# Substitutions in a nanobody against an AbiEii/AbiGii family toxin

The target was a bacterial nucleotidyl transferase of the AbiEii/AbiGii toxin family.

Target sequence: MLVMTADDMFAHKLTALYERFGKTNRDIYDVWFFLKNRFPINKAIVEQRSGMDFNDFAERCIQRLETVNNRKILDGIGDLLTASQRDWAKVNLRDETIALLKLRL

Starting nanobody, numbered sequentially like the target: EVQLLESGGGLVQPGGSLRLSCAASGRIAGYLRMAWFRQAPGKERELVSEIQNGRGPDYADSVKGRFTISRDNSKNTLYLQMNSLKPEDTAVYYCNAIDMRRDFPSEYWGQGTLVTVSS

Computed backbone of the complex, before any changes:
Amino acid sequence: MLVMTADDMFAHKLTALYERFGKTNRDIYDVWFFLKNRFPINKAIVEQRSGMDFNDFAERCIQRLETVNNRKILDGIGDLLTASQRDWAKVNLRDETIALLKLRL
Amino acid sequence: EVQLLESGGGLVQPGGSLRLSCAASGRIAGYLRMAWFRQAPGKERELVSEIQNGRGPDYADSVKGRFTISRDNSKNTLYLQMNSLKPEDTAVYYCNAIDMRRDFPSEYWGQGTLVTVSS
Repeated sequence: MLVMTADDMFAHKLTALYERFGKTNRDIYDVWFFLKNRFPINKAIVEQRSGMDFNDFAERCIQRLETVNNRKILDGIGDLLTASQRDWAKVNLRDETIALLKLRL
Repeated sequence: EVQLLESGGGLVQPGGSLRLSCAASGRIAGYLRMAWFRQAPGKERELVSEIQNGRGPDYADSVKGRFTISRDNSKNTLYLQMNSLKPEDTAVYYCNAIDMRRDFPSEYWGQGTLVTVSS
């Protein structure tokens, strides 16, 4: 089995957040998890797949994240989380993901 | 479900050495990251050393040159060789693993092993 590096996997997750936005919030949780744990991101993969500079793509992701309705943030992920994680996510997941992603600009 | 079991802690004099082991209940070859953290009394838990999949090891500045992290995938075990120990290294040491099984990221912690560096 091919084992993907964390920085390549993170690049895939960030790209998926944009490409699948509105279909599930799971990509938001996954990107937050990589950001929170300070994983590096392979910016070259993001740029090749998106066709734009990393900062420009990340800013587009942030713009989409700003439209997220916190009341619906658990759609697609609620069954995967503990009760404590669900409570936290309803208040914090969107805004923390935005803040952490801005730190990578 | 992954279980992490630390061992190798104990009482040691300054300048001494200890080797910590963290045995995982499952295969570790696919983990995104394995790490050692420590928590001294009254302090926040801090990262000591880590190995990310596909990358070499990394260390906190306070332990560089004295500690060596390694893993043995055939034994599903993470190690921390601690040399030239100092009283400030006294802490509970925790094993940490991050895995992407079933395409959902999961984080696992061991129960910790106490290292005391004292005369």

All structures and binding outcomes here came from computation, and none was measured.

## Design 1

The nanobody's first substitutions were Ala29 to Asp, Tyr31 to Ile and Ile98 to Gln. Only Ile98, in CDR3, had made steady contact, resting on target Phe33, Asn37 and Phe39. The combination was predicted to diminish binding, so the starting nanobody remained the parent. No reliable pose emerged to show which substitution was responsible.

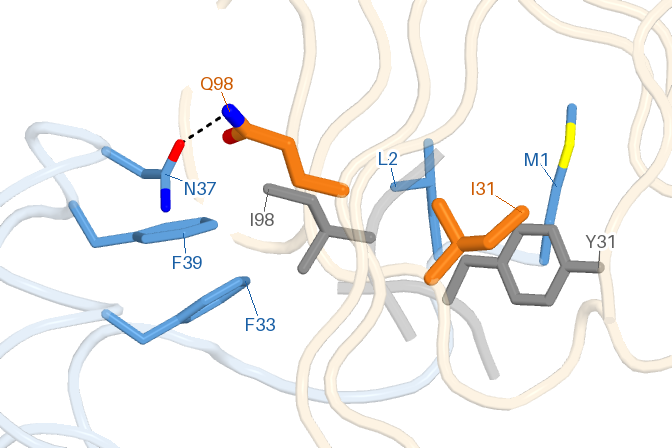
Ile98 to Gln and Tyr31 to Ile (old side chains gray, new orange), with target Phe33, Asn37 and Phe39 (blue). The close-ups each come from a single predicted structure, whose polar contacts are dashed; the description keeps to bonds found in a majority of the models.

## Design 2

Gly30 to Ile changed a CDR1 residue without steady contacts, and Arg55 to Gln changed CDR2's salt-bridge partner for target Asp7. The result was a predicted loss. Ile30 found no partner, and Gln55 only grazed target Asp7 and Pro40. Giving up the charge pair was the likely cost.

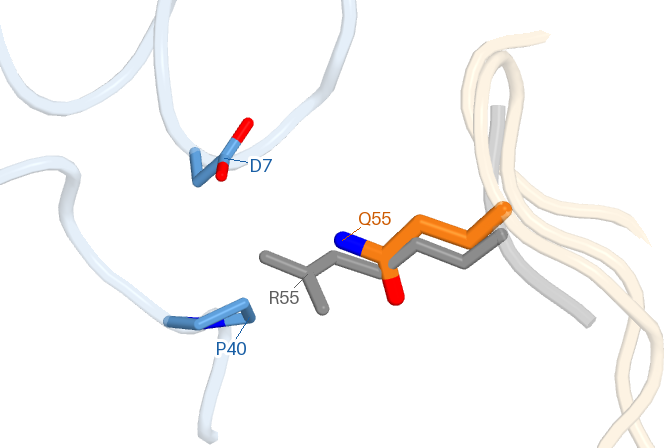
Arg55 to Gln, with target Asp7 and Pro40.

## Design 3

This design combined Gln52 to Arg, Asn53 to Asp and Ile98 to Phe. Gln52 and Ile98 had both leaned on target Phe39, while Asn53 hydrogen-bonded to the target's Met4 backbone. Binding was predicted to diminish sharply. Without a dependable pose, the effects of new charges and added bulk could not be separated.

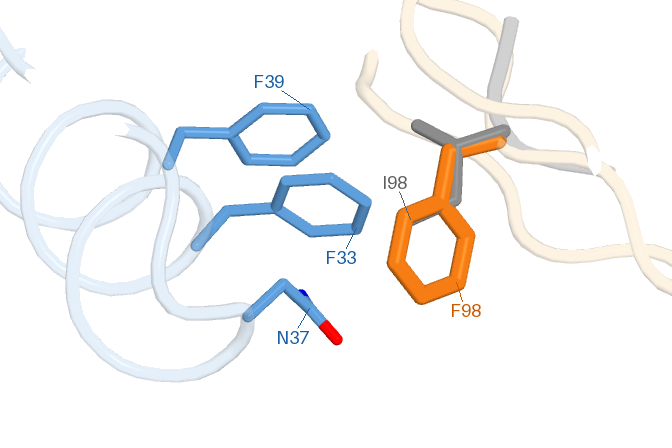
Ile98 to Phe, with target Phe33, Asn37 and Phe39.

## Design 4

Gly30 to Ile returned alongside Asp99 to Val and Phe104 to Leu. Only Phe104, in CDR3, had steadily engaged the target, at Arg26, Tyr29, Leu80 and Leu81. A large predicted gain made this design the parent.

Leu104 lay against target Tyr29 and Leu80, Ile30 brushed target Val3, and Val99 made no lasting contact. The nanobody's unchanged Gln52 gained packing against target Ala6 and Pro40 and a hydrogen bond to Asp7. A smaller side chain at 104, or removing the charge at 99, may have let the loops settle better, but no substitution was isolated.

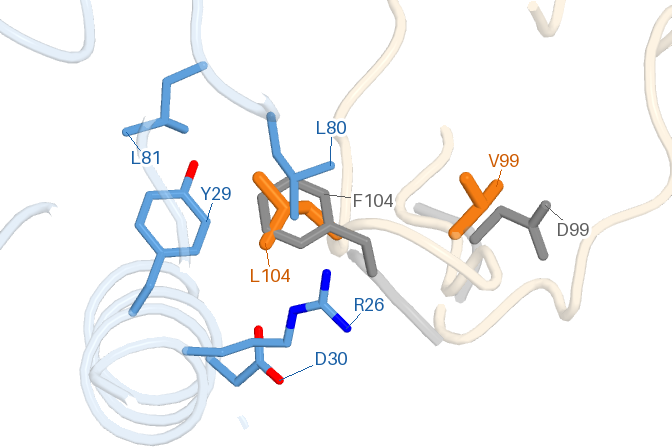
Phe104 to Leu and Asp99 to Val, with target Arg26, Tyr29, Leu80 and Leu81.

## Design 5

Gly54 to Ser and Arg102 to Trp altered residues that had skimmed target Thr5 and Arg26, respectively. The pair was predicted to diminish binding. Ser54 packed against Thr5 and Trp102 stayed peripheral, but the nanobody's Gln52 lost its hold on target Ala6 and Asp7. Replacing a flexible glycine may have disturbed CDR2.

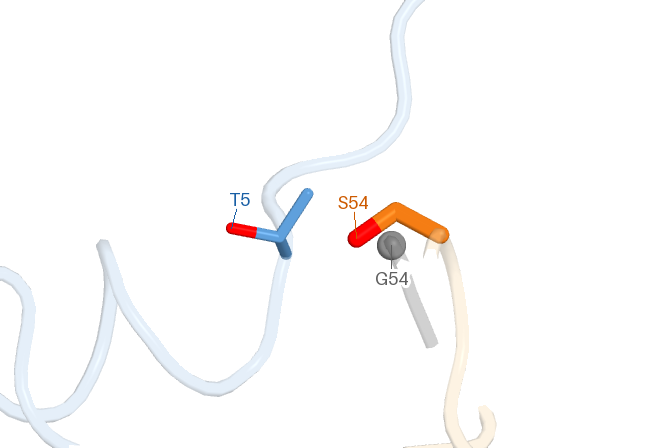
Gly54 to Ser, with target Thr5.

## Design 6

Next came Gln52 to Ala, Leu104 to Tyr and Ser106 to Tyr. Gln52 had engaged target Ala6, Asp7, Phe39 and Pro40, Leu104 had met Tyr29 and Leu80, and Ser106 had grazed Phe33. A predicted loss followed. Ala52 made no steady contact, Tyr104 shifted to target Arg26, and Tyr106 remained marginal. New contacts elsewhere in CDR3 apparently could not compensate.

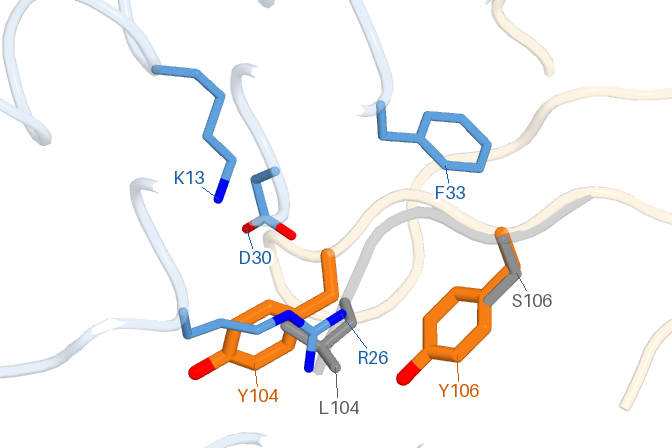
Leu104 to Tyr and Ser106 to Tyr, with the parent overlaid on the new pose beside target Arg26 and Phe33.

## Design 7

Leu104 to Tyr was paired with Pro105 to Met. Together the old residues had covered target Tyr29, Phe33 and Leu80. This was predicted to diminish binding. Tyr104 met target Arg26 and Leu80, and Met105 met Asp30, Phe33 and Phe34, while the nanobody's Met100 lost Phe34. Neither newcomer packed against target Tyr29, a plausible reason for the loss.

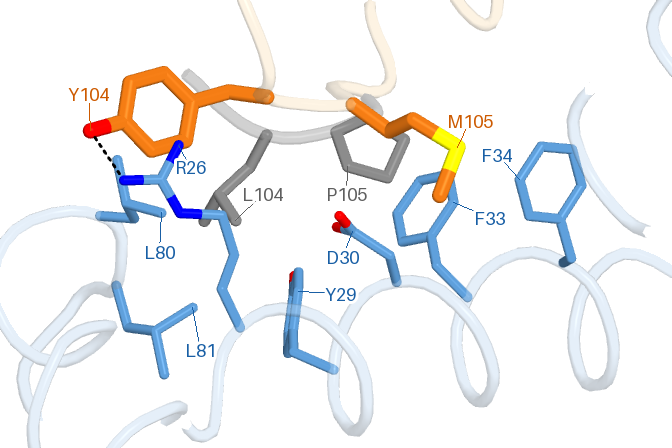
Leu104 to Tyr and Pro105 to Met, with target Arg26, Tyr29, Phe33, Phe34 and Leu80.

## Design 8

The substitutions were Arg33 to Asn and Ser106 to Thr. Arg33, in CDR1, had hydrogen-bonded to the target's Asn37 backbone and lain against Phe39; Ser106 had only brushed target Phe33. The predicted loss was large, and no convincing pose remained. Asparagine was probably too short to replace arginine, although threonine may have contributed.

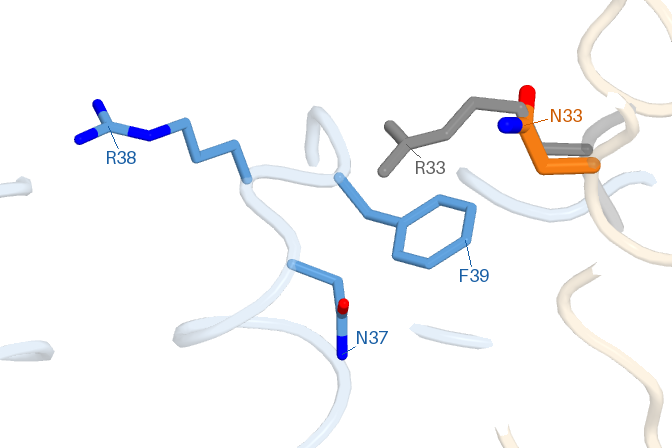
Arg33 to Asn, with target Asn37, Arg38 and Phe39.

## Design 9

Ile30 to Lys, Arg55 to Ile and Pro105 to Lys spanned all three CDRs. Ile30 had grazed target Val3, Arg55 had engaged Asp7 and Pro40, and Pro105 had rested on Tyr29 and Phe33. Together they were predicted to diminish binding greatly. The pose was uncertain, but removing a salt bridge and putting charge against an aromatic patch were both plausible costs.

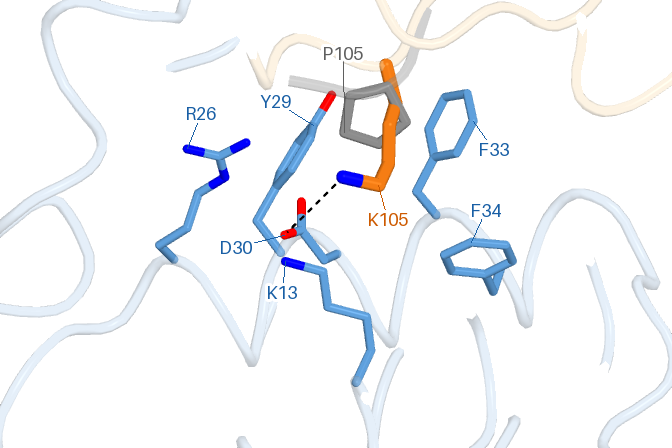
Pro105 to Lys, with target Tyr29, Asp30, Phe33 and Phe34.

## Design 10

Gln52 to Arg and Asn53 to Asp reappeared with Asp103 to Gly. The CDR2 pair had hydrogen-bonded to target Met4, Ala6 and Asp7, while Asp103 skimmed Arg26 and Leu80. A large predicted loss resulted.

All three new residues bonded to target backbone or used their own: Arg52 with Asn37, Asp53 with Ala6, and Gly103 with Lys13 and Arg26. However, the pair's bonds to Met4 and Asp7 vanished, as did the bond from nanobody Arg33 to Asn37. The new bonds probably displaced better ones.

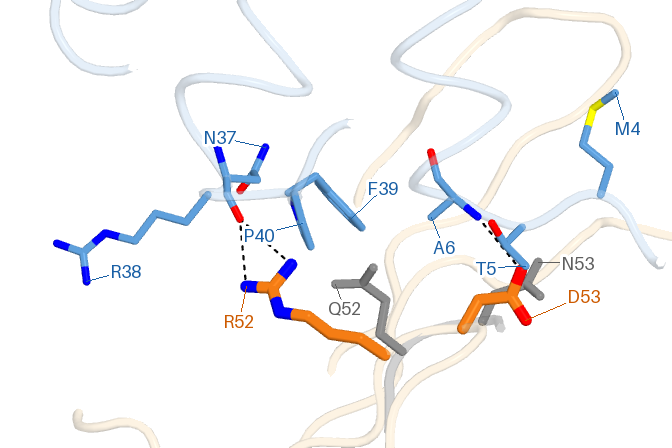
Gln52 to Arg and Asn53 to Asp, with target Met4, Ala6, Asn37 and Phe39.

## Design 11

This design carried Leu32 to Ala, Ile98 to Phe and Pro105 to Met. Leu32, in CDR1, had nestled among target Ala6, Met9, Phe34 and Phe39, and the other two had shared target Phe33. Binding was predicted to diminish steeply, with no trustworthy pose. Alanine may have underfilled its hydrophobic site while the larger residues crowded CDR3.

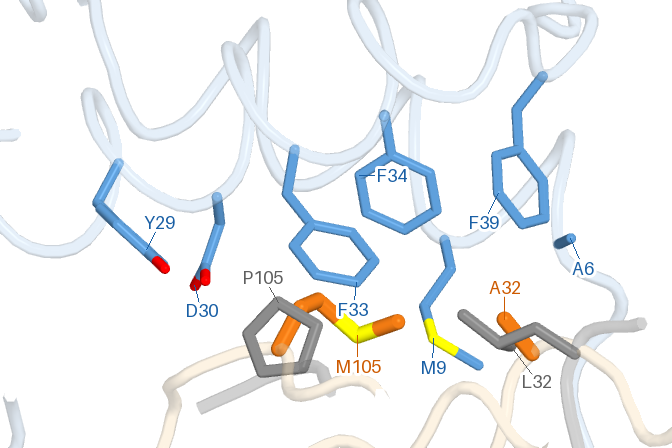
Pro105 to Met and Leu32 to Ala, with target Met9, Tyr29, Phe33, Phe34 and Phe39.

## Design 12

Gln52 to Val, Leu104 to Ile and Ser106 to Pro replaced, respectively, a hydrogen-bond partner of target Asp7, a packing partner of Tyr29 and Leu80, and a faint contact with Phe33. The outcome was a large predicted loss without a reliable pose. Valine's side chain cannot hydrogen-bond, and isoleucine's branching or proline's rigidity might have distorted CDR3.

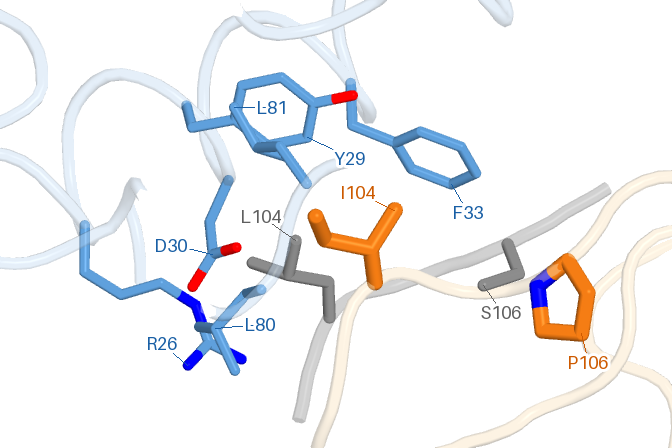
Leu104 to Ile and Ser106 to Pro, with target Tyr29, Phe33 and Leu80.

## Design 13

Ile98 to Gln was combined with Ser106 to Gly. Ile98 had sat against target Phe33, Asn37 and Phe39, with Ser106 at the edge of Phe33. The pair was predicted to boost binding, and this design became the parent.

Gln98 kept that packing and added a hydrogen bond to Asn37. Gly106 stayed marginal, but nanobody Asp103, Pro105 and Glu107 gained contacts with target Leu80, Asp30 and Phe33, respectively, while Leu32 lost target Ala6. The amide likely suited this partly polar site, and glycine may have relaxed the loop. Gln98 had also appeared in Design 1's predicted loss, so context evidently mattered.

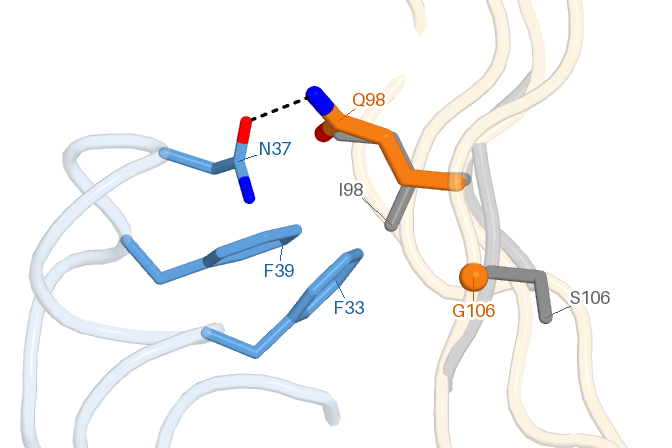
Ile98 to Gln and Ser106 to Gly, with target Phe33, Asn37 and Phe39.

## Design 14

Leu32 to Phe and Arg33 to Asn changed CDR1 neighbours. Leu32 had touched target Met9, Phe34 and Phe39, and Arg33 had held Phe39 and the Asn37 backbone. A large predicted loss left no credible pose. As in Design 8, shortening residue 33 was a suspect, and phenylalanine may also have been too bulky.

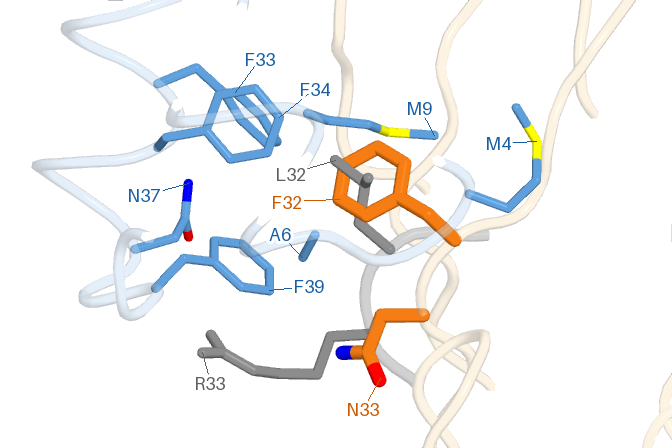
Leu32 to Phe and Arg33 to Asn, with target Met9, Phe34, Asn37 and Phe39.

## Design 15

Leu32 to Met, at the same hydrophobic site, accompanied Gly106 to Leu, at the fringe of target Phe33. They were predicted to diminish binding. Met32 kept leucine's partners and added target Ala6, while Leu106 remained peripheral. Nanobody Asn53 rearranged its bonding, and Asp103 and Leu104 lost target Leu80 and Leu81, respectively, perhaps because CDR3 became less flexible.

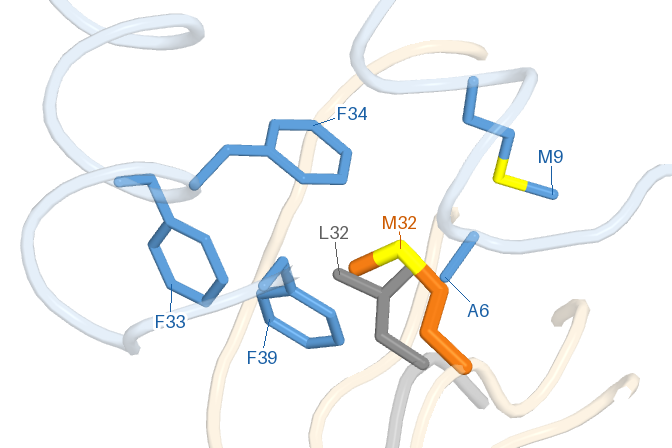
Leu32 to Met, with target Ala6, Met9, Phe34 and Phe39.

## Design 16

Gln52 to Ile and Arg55 to Gln replaced partners of target Asp7, and Gln98 to Asn shortened a partner of target Asn37. This brought a predicted loss. Asn98 preserved glutamine's contacts, but Ile52 met only target Phe39 and Pro40, and Gln55 merely brushed Pro40. Abandoning Asp7 probably hurt, as might the lost bond from nanobody Arg33 to Asn37.

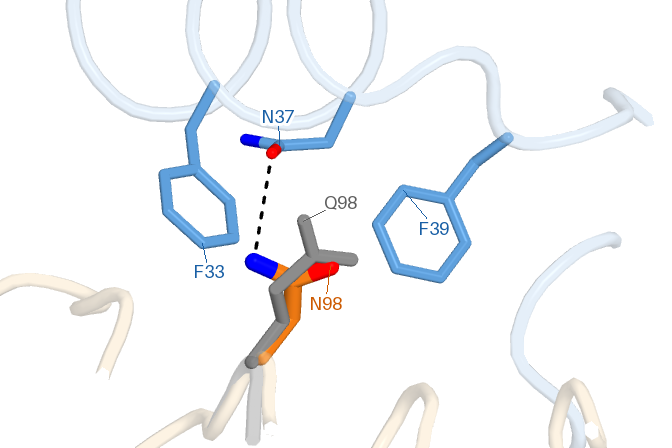
Gln98 to Asn, with target Phe33, Asn37 and Phe39.

## Design 17

Arg33 to Lys came with Asp103 to Thr and Pro105 to Ile. Arg33 had engaged target Asn37 and Phe39, Asp103 had met Leu80, and Pro105 had covered Tyr29, Asp30 and Phe33. Binding was predicted to diminish. Their packing survived, and Ile105 added target Phe34 and a hydrogen bond to Asp30. Lys33, however, lacked the Asn37 backbone bond, suggesting that positive charge alone could not replace arginine.

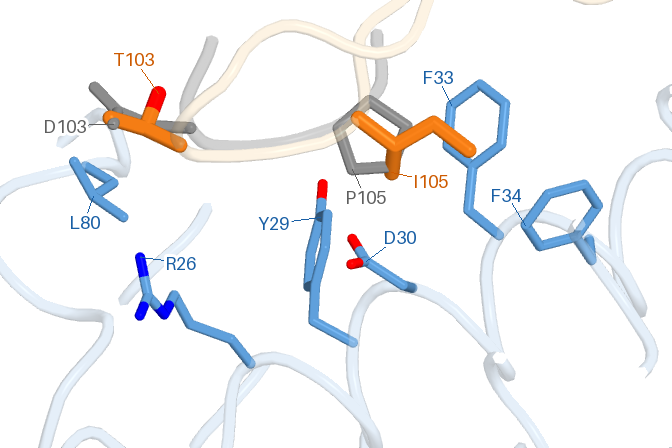
Pro105 to Ile and Asp103 to Thr, with target Tyr29, Asp30, Phe33, Phe34 and Leu80.

## Design 18

Leu32 to Val shortened a residue lying against target Met9, Phe34 and Phe39, and Asp103 to Asn neutralized one touching target Leu80. The predicted loss was large. No dependable pose explained it, although valine may have been too short for the hydrophobic site.

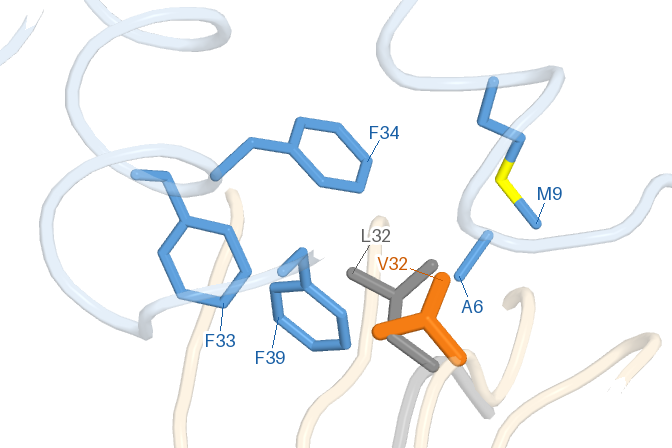
Leu32 to Val, with target Met9, Phe34 and Phe39.

## What the predictions favored

Design 13 was best overall, a large predicted gain over the start. It carried Gly30 to Ile, Ile98 to Gln, Asp99 to Val, Phe104 to Leu and Ser106 to Gly.

Final sequence: EVQLLESGGGLVQPGGSLRLSCAASGRIAIYLRMAWFRQAPGKERELVSEIQNGRGPDYADSVKGRFTISRDNSKNTLYLQMNSLKPEDTAVYYCNAQVMRRDLPGEYWGQGTLVTVSS

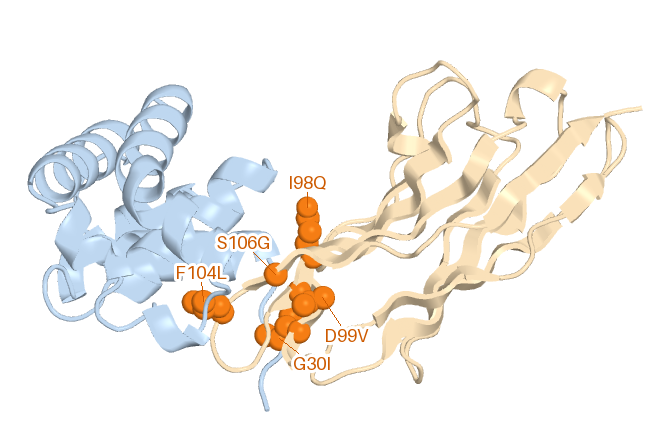
The final complex, with the target pale blue, the nanobody pale orange and substituted side chains as orange spheres.

Because substitutions always came in groups, individual preferences remained inferences. The predictions favored medium-sized hydrophobic residues (Ile30, Leu32 and Met100) on the target patch formed by Met9, Phe34 and Phe39. They also favored Leu104 and Pro105 across target Tyr29, Phe33 and Leu80, followed by a flexible Gly106.

Among polar contacts, they favored Gln52 and a positive Arg55 at target Asp7, Asn53 along the target's Met4 and Ala6 backbone, and Arg33 and Gln98 hydrogen-bonding to target Asn37.

They argued against resizing the nanobody's Leu32, replacing Arg33 or Pro105, removing the partners of target Asp7, and placing aromatic rings at 98 or 104, even where a design gained new contacts in exchange.